Minibinder interface with a Syntrophomonadaceae MBL fold metallo-hydrolase

Target, an MBL fold metallo-hydrolase from Syntrophomonadaceae (possibly a single domain): MKEKCGADQETSSFRIHEIDAYISTILLIEYEKGLLLFDSGCINDVRRIEDYCRRTLKCSPEAIKLIVVSHMHPDHAGGAAELRRKYGIPIAAHTEADRWYAGPGGALQHKLDCYMASTVAYRNRRRLERILFHRYIYPDYLLEEGRVLPFFPDWMVLNVPGHTLHDLAFFHPEERIVYIADLICDVKSKNQLPLPILFPGQMRSSYDKLASLEAHTILRSHGKTIHTNDSEQLFTSMKALLDHPATSFVKRVHRMSIYSPEICRYYRSSSNKG

Starting binder, 75 residues: MTKEEKKKIVDKAVEKAMKEAKEILKKRGVPEDLKEYKEMMKEIVDEMEKAGLSVTSMVGIIEMPPAFLKYMAEN

Predicted structure:
């Protein structure tokens, strides 16, 4: 079967694959010219990506032309450096991605985030696997708001901070598809905020930005793809969740999530603008 | 507080956290290989010391992982 996305052969013809990763869904976009990988899972998801390429697509992982990392959490960035090391695949990420886990506070945050990722695996009834990964990915391409992805110019980069400061979404204007990573998580069959929300004001603005895209297909890392003719209503409902009082559990997660040096820099910079 | 007294308090907190985590994982039928959890806890303690956290803060963070596992098991 050659036709996968519709009738328009000139703009793009691609097929979207969903890899059931350790604690996330990894999206692999298949073009005739090669593969685009949205996020890389945890460190041991390298094997799951390899198996998918070899067994399902009948190709080498070298066919992956770009790894795009939406943010530095272990279940997104975890496999990127290993895939590059093994197959020479370049990594694209936010210009500030490698600052998130920098310094002593960042190193602490990195280990705490790895631990929290393992508890998600436990909730999902998965066996414990190695999650620790190298806390820097050294992107080959630095991604900025409004630019397009290297090698795949049909995808536009959007800054969508709130969960972290360096969260990215990727929008395909022609097909009206957006990959939002963690901005909407499925927890017990309900749309939920990611944990943590470190920058709620920025998260509101990010949801407004996503609503304005009028995307019909919303790809995400934690839950099924959302198909909607009213993405504005969807993202408005997510903004409403930001107004709910935090439970004691959410507050405890937040307290484990404040050690990145970028958090202090952000609030000092915002305060000084007064 | 002396450096040795701080170490004793932290070590006891780690031992307690490891026991609680083992119990939680065993009740859920998860394999008892705690190697990854032990490695992460050791790294967390090392980074807290490098970051200069007080004993109270270190104990609070050490106790959070078992509480987090318990919460996830119940919800």
């Amino acid at each position: 079967m050659k036709e996968k996305c519709g009738a328009d052969q000139e703009t793009s013809s691609f097929r979207i694959h969903e890899i059931d990763a350790y604690i996330s869904t990894i999206l692999l976009i298949e073009y005739e010219k090669g593969l685009l990988l949205f996020d890389s899972g945890c460190i041991n998801d390298v094997r799951r990506i390899e198996d998918y390429c070899r067994r399902t697509l009948k190709c080498s992982p070298e066919a992956i032309k770009l790894i795009v990392v939406s943010h530095m959490h272990p279940d997104h960035a975890g496999g990127a450096a290993e895939l590059r090391r093994k197959y020479g695949i370049p990594i694209a990420a936010h210009t500030e991605a490698d600052r998130w886990y920098a310094g002593p506070g960042g190193a602490l945050q990195h280990k705490l985030d790895c631990y929290m990722a393992s508890t998600v695996a436990y909730r999902n009834r998965r066996r414990l696997e190695r999650i620790l990964f190298h806390r820097y990915i050294y992107p080959d391409y630095l991604l900025e708001e409004g630019r397009v992805l290297p090698f795949f110019p049909d995808w536009m980069v959007l800054n969508v901070p709130g969960h972290t400061l360096h969260d990215l979404a990727f929008f395909h204007p022609e097909e009206r598809i957006v990959y939002i990573a963690d901005l909407i998580c499925d927890v017990k069959s309900k749309n939920q905020l990611p944990l943590p929300i470190l920058f709620p004001g920025q998260m509101r603005s990010s949801y407004d930005k996503l609503a304005s895209l009028e995307a019909h297909t919303i790809l995400r890392s934690h839950g099924k793809t959302i198909h909607t003719n009213d993405s504005e209503q969807l993202f408005t409902s997510m903004k409403a969740l930001l107004d709910h009082p935090a439970t004691s559990f959410v507050k405890r997660v937040h307290r484990m999530s404040i050690y990145s040096p970028e958090i202090c820099r952000y609030y000092r910079s915002s305060s000084n603008k007064g | 507080m002396t450096k040795e007294e701080k170490k004793k308090i932290v070590d006891k907190a780690v031992e307690k956290a490891m026991k609680e985590a083992k119990e939680i994982l065993k009740k859920r039928g998860v394999p008892e290989d705690l190697k990854e959890y032990k490695e992460m806890m050791k790294e967390i303690v090392d980074e807290m010391e490098k970051a200069g956290l007080s004993v109270t803060s270190m104990v609070g963070i050490i106790e959070m992982p078992p509480a987090f596992l318990k919460y996830m098991a119940e919800n």

The site comprises a target helix running from P104 to R123, the arginine-rich loop after it, and a second patch from F249 to Y259. The binder lies across it with three helices, and residue numbers above 75 always belong to the target. Every structure and outcome here is a computed prediction, with no binding measurements behind it. Each mutant is built on, and compared with, the best design so far, called the working design.

R28F, in the binder's first helix, is predicted to be damaging. R28 rests against Y122, close to the like charge of R125. Phenylalanine would remove that repulsion, but the mutant cannot be placed reliably on the target, so the cause is unclear.

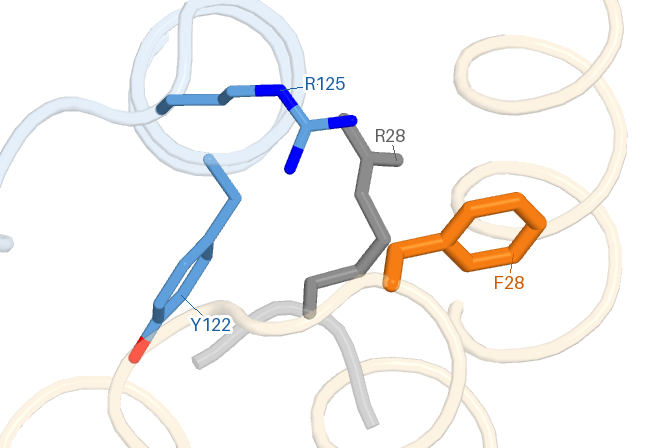
R28F near Y122 and R125, with the old side chain gray, the new one orange and target residues blue. Only one of the repeated predictions is pictured each time, with dashes for its possible hydrogen bonds; a bond that most other predictions lack is treated as absent in the text.

M40Q, in the second helix, is predicted to be strongly advantageous and enters the working design. Methionine lies against C114, Y115 and L132, whereas glutamine meets R130 and L132 and hydrogen-bonds to the backbone of I131 and L132. The binder shifts, and E43 gains a salt bridge with R130. An amide probably suits this spot because it can pair with exposed backbone groups.

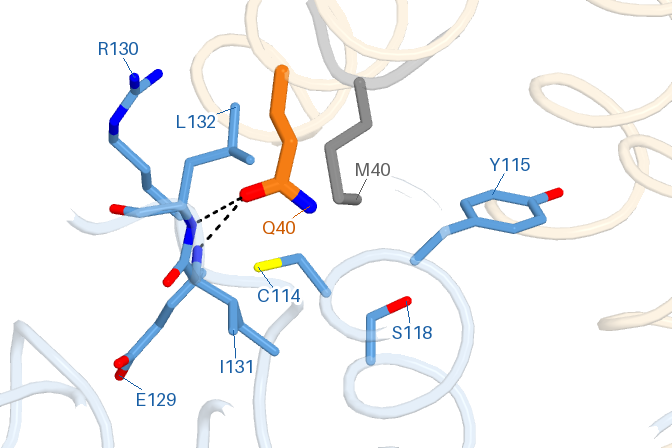
M40Q with C114, Y115, S118 and target residues E129 to L132.

For F68R, in the third helix, the prediction is strongly damaging. Phenylalanine sits against T119 and F249, while arginine finds no lasting partner, and binder M64 loses M116 and F249. A charged side chain seems ill suited to this largely nonpolar patch.

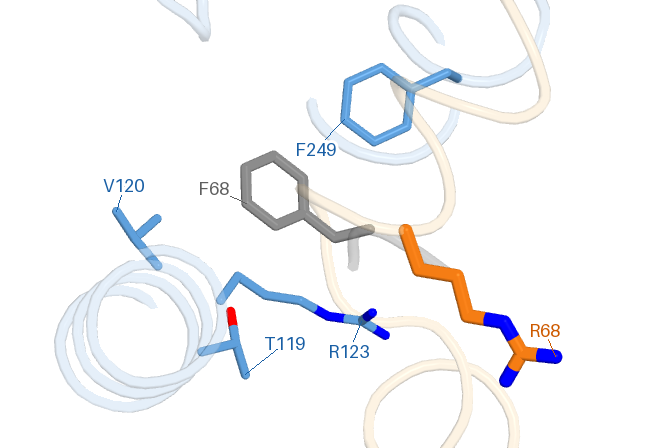
F68R with T119, V120, R123 and F249.

M48L is predicted to be strongly damaging. The second-helix methionine reaches L112, but leucine only grazes L108 and K111. The binder moves, and E47 and A51 come away from L108. Both side chains are hydrophobic, so methionine's reach and flexibility may be what counts.

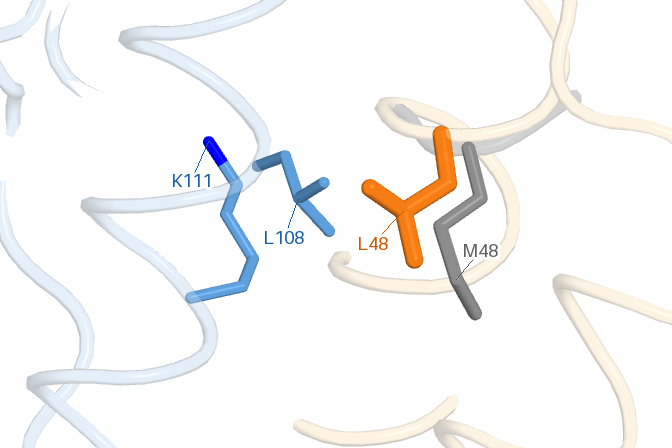
M48L with L108 and K111, the old binder superposed on the new pose.

Together, Y37L, M64W and F68A are predicted to be strongly damaging. Beforehand, Y37 touches S118 and L128, M64 touches M116, F249 and M256, and F68 touches T119 and F249. The mutant has no dependable placement. Removing two aromatic rings and adding a bulkier one elsewhere could spoil the fit, but no single mutation can be blamed.

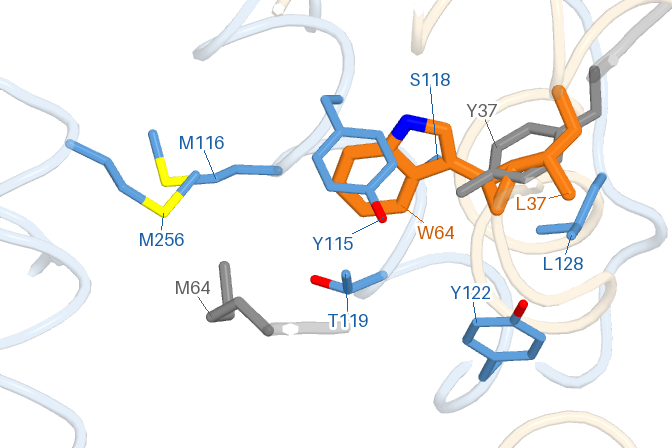
M64W and Y37L superposed on the earlier pose, near Y115, M116, S118, L128 and M256.

D33H, early in the second helix, is predicted to be strongly damaging. D33 only brushes L128, and the mutant's position is uncertain, so contacts do not explain the result. Losing a negative charge near the arginine-rich loop is one possibility.

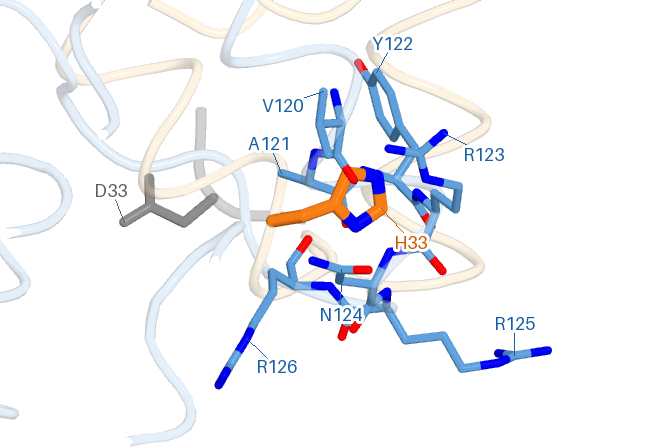
D33H superposed on the earlier pose, beside target residues V120 to R126.

The prediction for E47D is strongly damaging. Like glutamate, aspartate touches A107, L108 and K111 and forms a salt bridge with K111. However, the binder shifts, and R28, P31 and L34 lose contacts with the target loop. Keeping the bridge with a shorter side chain may pull the binder out of position.

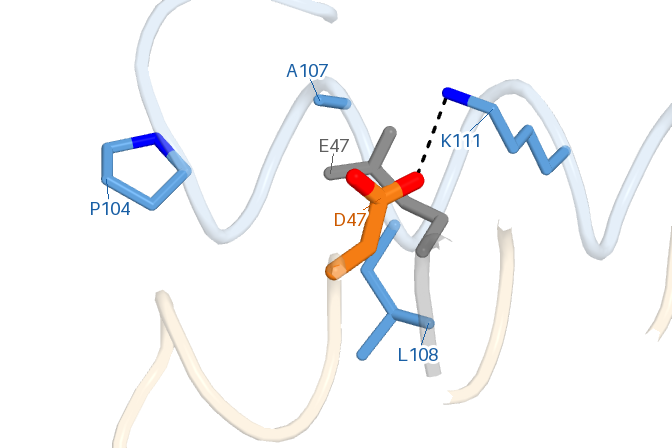
E47D with P104, A107, L108 and K111.

Y37V is predicted to be strongly damaging and leaves the binding arrangement unresolved. Tyrosine spans S118 and L128 from the second helix. Valine is probably too short to do so, and it also favors helices less.

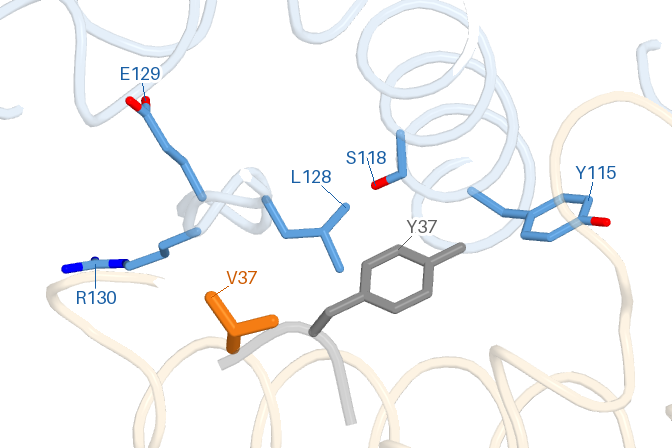
Y37V with Y115, S118, L128, E129 and R130.

E39L is predicted to be advantageous and joins M40Q in the working design. Glutamate has no steady partner, and leucine only skims R130. The benefit may come from the accompanying shift: V30 meets Y122, E32 forms a salt bridge with R127, and D33 hydrogen-bonds to Y122, although L25, R28 and P31 give up loop contacts. In this pose Q40 lies against Y115 and hydrogen-bonds to S118.

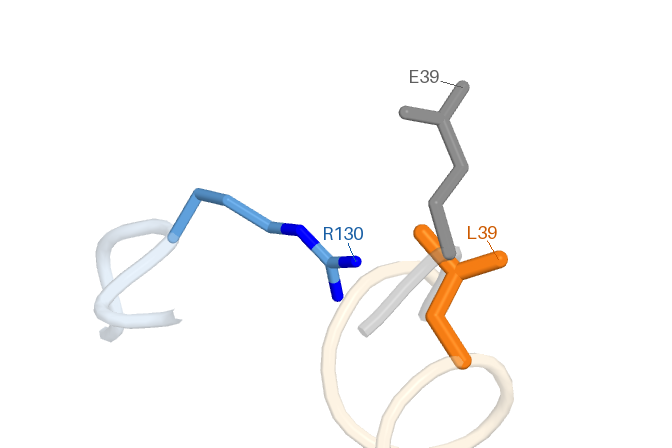
E39L beside R130.

G60W, in the third helix, is predicted to be strongly damaging. Glycine makes no lasting contact, while tryptophan lies against R252, R255 and M256. In exchange, M64 loses R255, A67 loses R252, and the hydrogen bond from D33 to Y122 disappears. In this sequence, the added contact apparently does not make up for those losses.

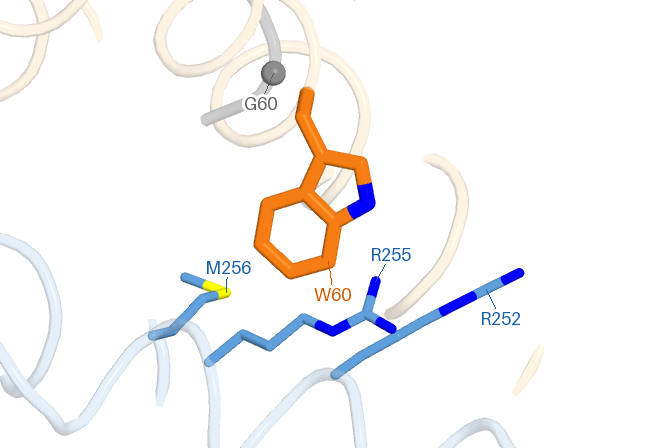
G60W with R252, R255 and M256.

The combination of E47F, L69T and M72S is predicted to be strongly damaging, with no trustworthy model of the complex. Phenylalanine cannot keep the salt bridge from E47 to K111. Threonine and serine offer less nonpolar surface where L69 covers T119 and Y122 and M72 covers T119, V120 and R123. Any of these could contribute.

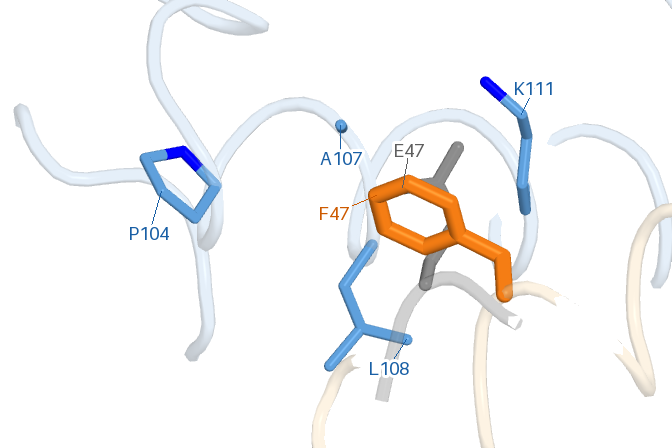
E47F with P104, A107, L108 and K111.

E32D, E47K and M64Q together are predicted to be strongly damaging. D32 keeps the salt bridge with R127 but fits less closely against it. K47 still touches A107, L108 and K111, but puts a like charge where the salt bridge was. Q64 keeps M256 and trades R255 for a hydrogen bond to R252. The charge reversal is a plausible cause, though it is not isolated.

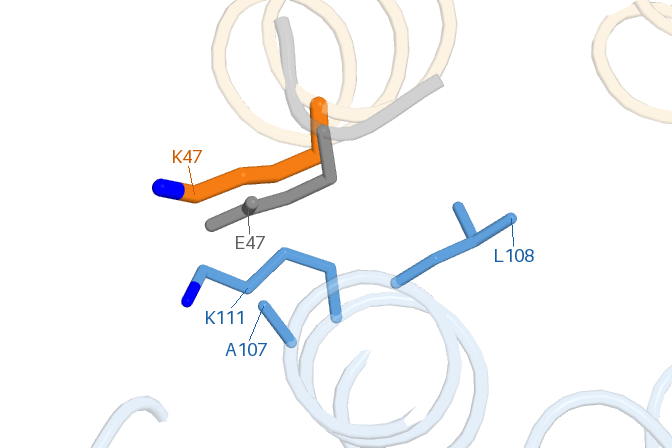
E47K with A107, L108 and K111.

F68R, now in the design carrying E39L, is again predicted to be strongly damaging. Here phenylalanine nestles among Y115, M116, T119, F249, V253 and M256. Arginine retains only T119 and F249, and the binder shifts. Both results suggest that this pocket prefers a hydrophobic ring.

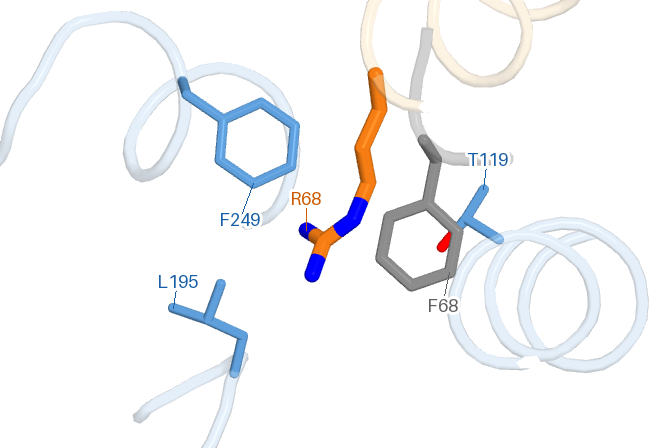
F68R with T119, L195 and F249, the old binder superposed on the new pose.

For D33E, the predicted effect is strongly damaging. D33 now forms a salt bridge with R127 and hydrogen-bonds to Y122 and the L128 backbone. Glutamate keeps the charge, yet no reliable pose emerges. Along with D33H, this suggests that aspartate's short geometry matters and that charge alone is insufficient.

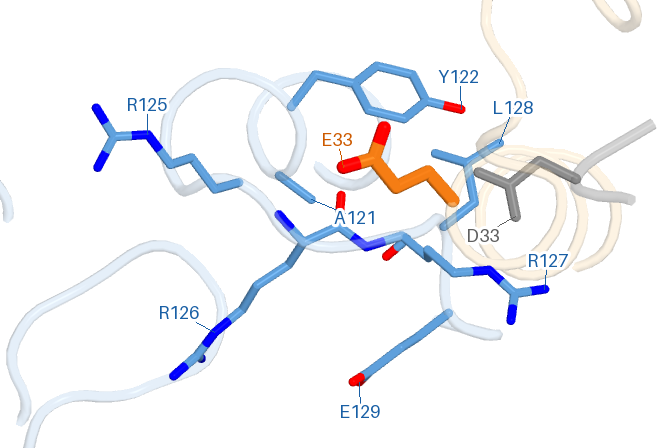
D33E superposed on the earlier pose, near Y122, R127 and L128.

Combining E36K, Q40A and I44M is predicted to be strongly damaging. K36 loses the salt bridge with R130 but hydrogen-bonds to the L128 backbone. A40 stays against Y115 without the hydrogen bond to S118, and M44 keeps L112 and Y115 but leaves K111. E47 also loses its salt bridge. The loss of polar pairings may be responsible, but the mutations cannot be judged separately.

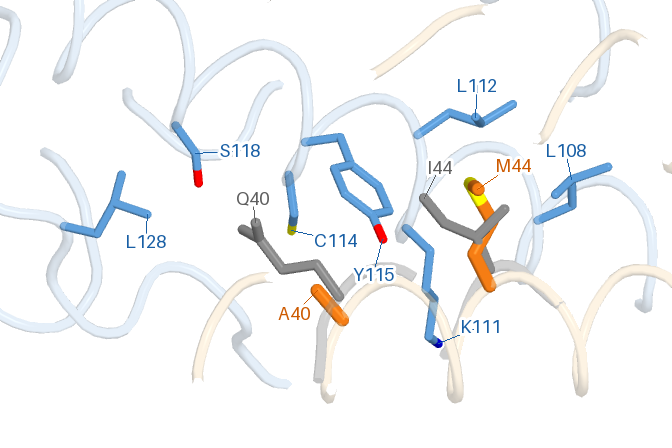
I44M and Q40A with K111, L112, Y115 and S118.

E36I, G60W and P65M together are predicted to be strongly advantageous, and all are kept. I36 gives up the salt bridge with R130 and lies along L128, E129 and R130. W60 covers R252, R255 and M256, again at the expense of M64 and A67 contacts. M65 touches Y115 as proline does and may make the third helix more regular. Since G60W alone is predicted to be damaging, the gain seems to need one or both of the other mutations.

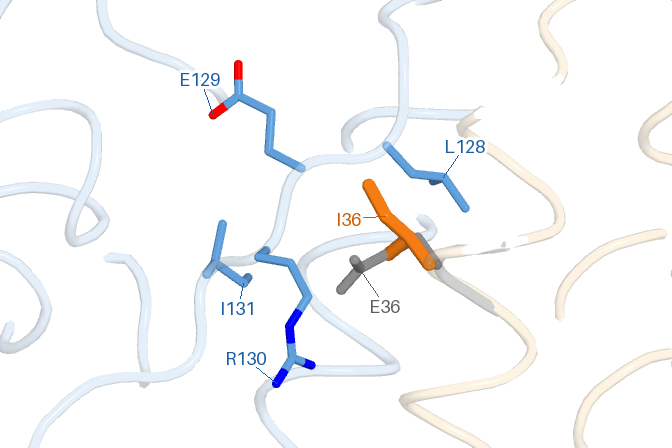
E36I with L128, E129, R130 and I131.

The best design overall carries E36I, E39L, M40Q, G60W and P65M. It is predicted to be far better than the start, and its interface is modelled with confidence.

Final binder: MTKEEKKKIVDKAVEKAMKEAKEILKKRGVPEDLKIYKLQMKEIVDEMEKAGLSVTSMVWIIEMMPAFLKYMAEN

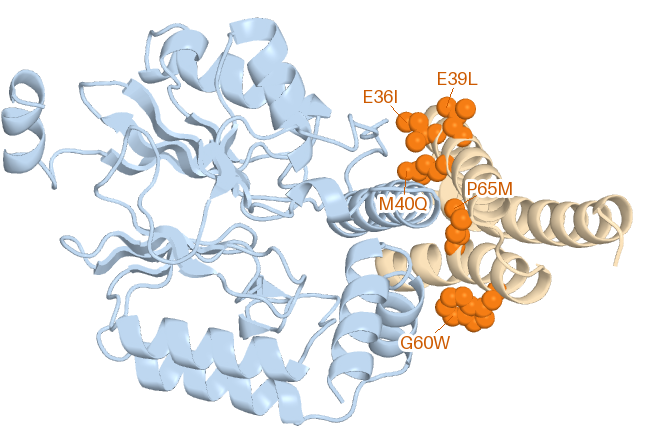
The final complex, with the target pale blue, the binder pale orange and side chains that differ from the start as orange spheres.

Against this target, the predictions favor a hydrophobic center with precisely sized polar residues around it. The center relies on an aromatic ring at binder position 68, near M116, T119 and F249, with tyrosine at 37 by Y115 and methionine at 48 by L108. I44, M64, L69 and M72 extend this surface, although none is tested alone. The preferred polar residues are aspartate at 33 by the L128 backbone, glutamine at 40 by S118, glutamate at 47 by K111, and arginine over phenylalanine at 28. Leucine is favored at 39, while I36, W60 and M65 are supported only as a set. The predictions disfavor arginine at 68, valine at 37, tryptophan at 60 on its own, and even conservative swaps at 33, 47 and 48.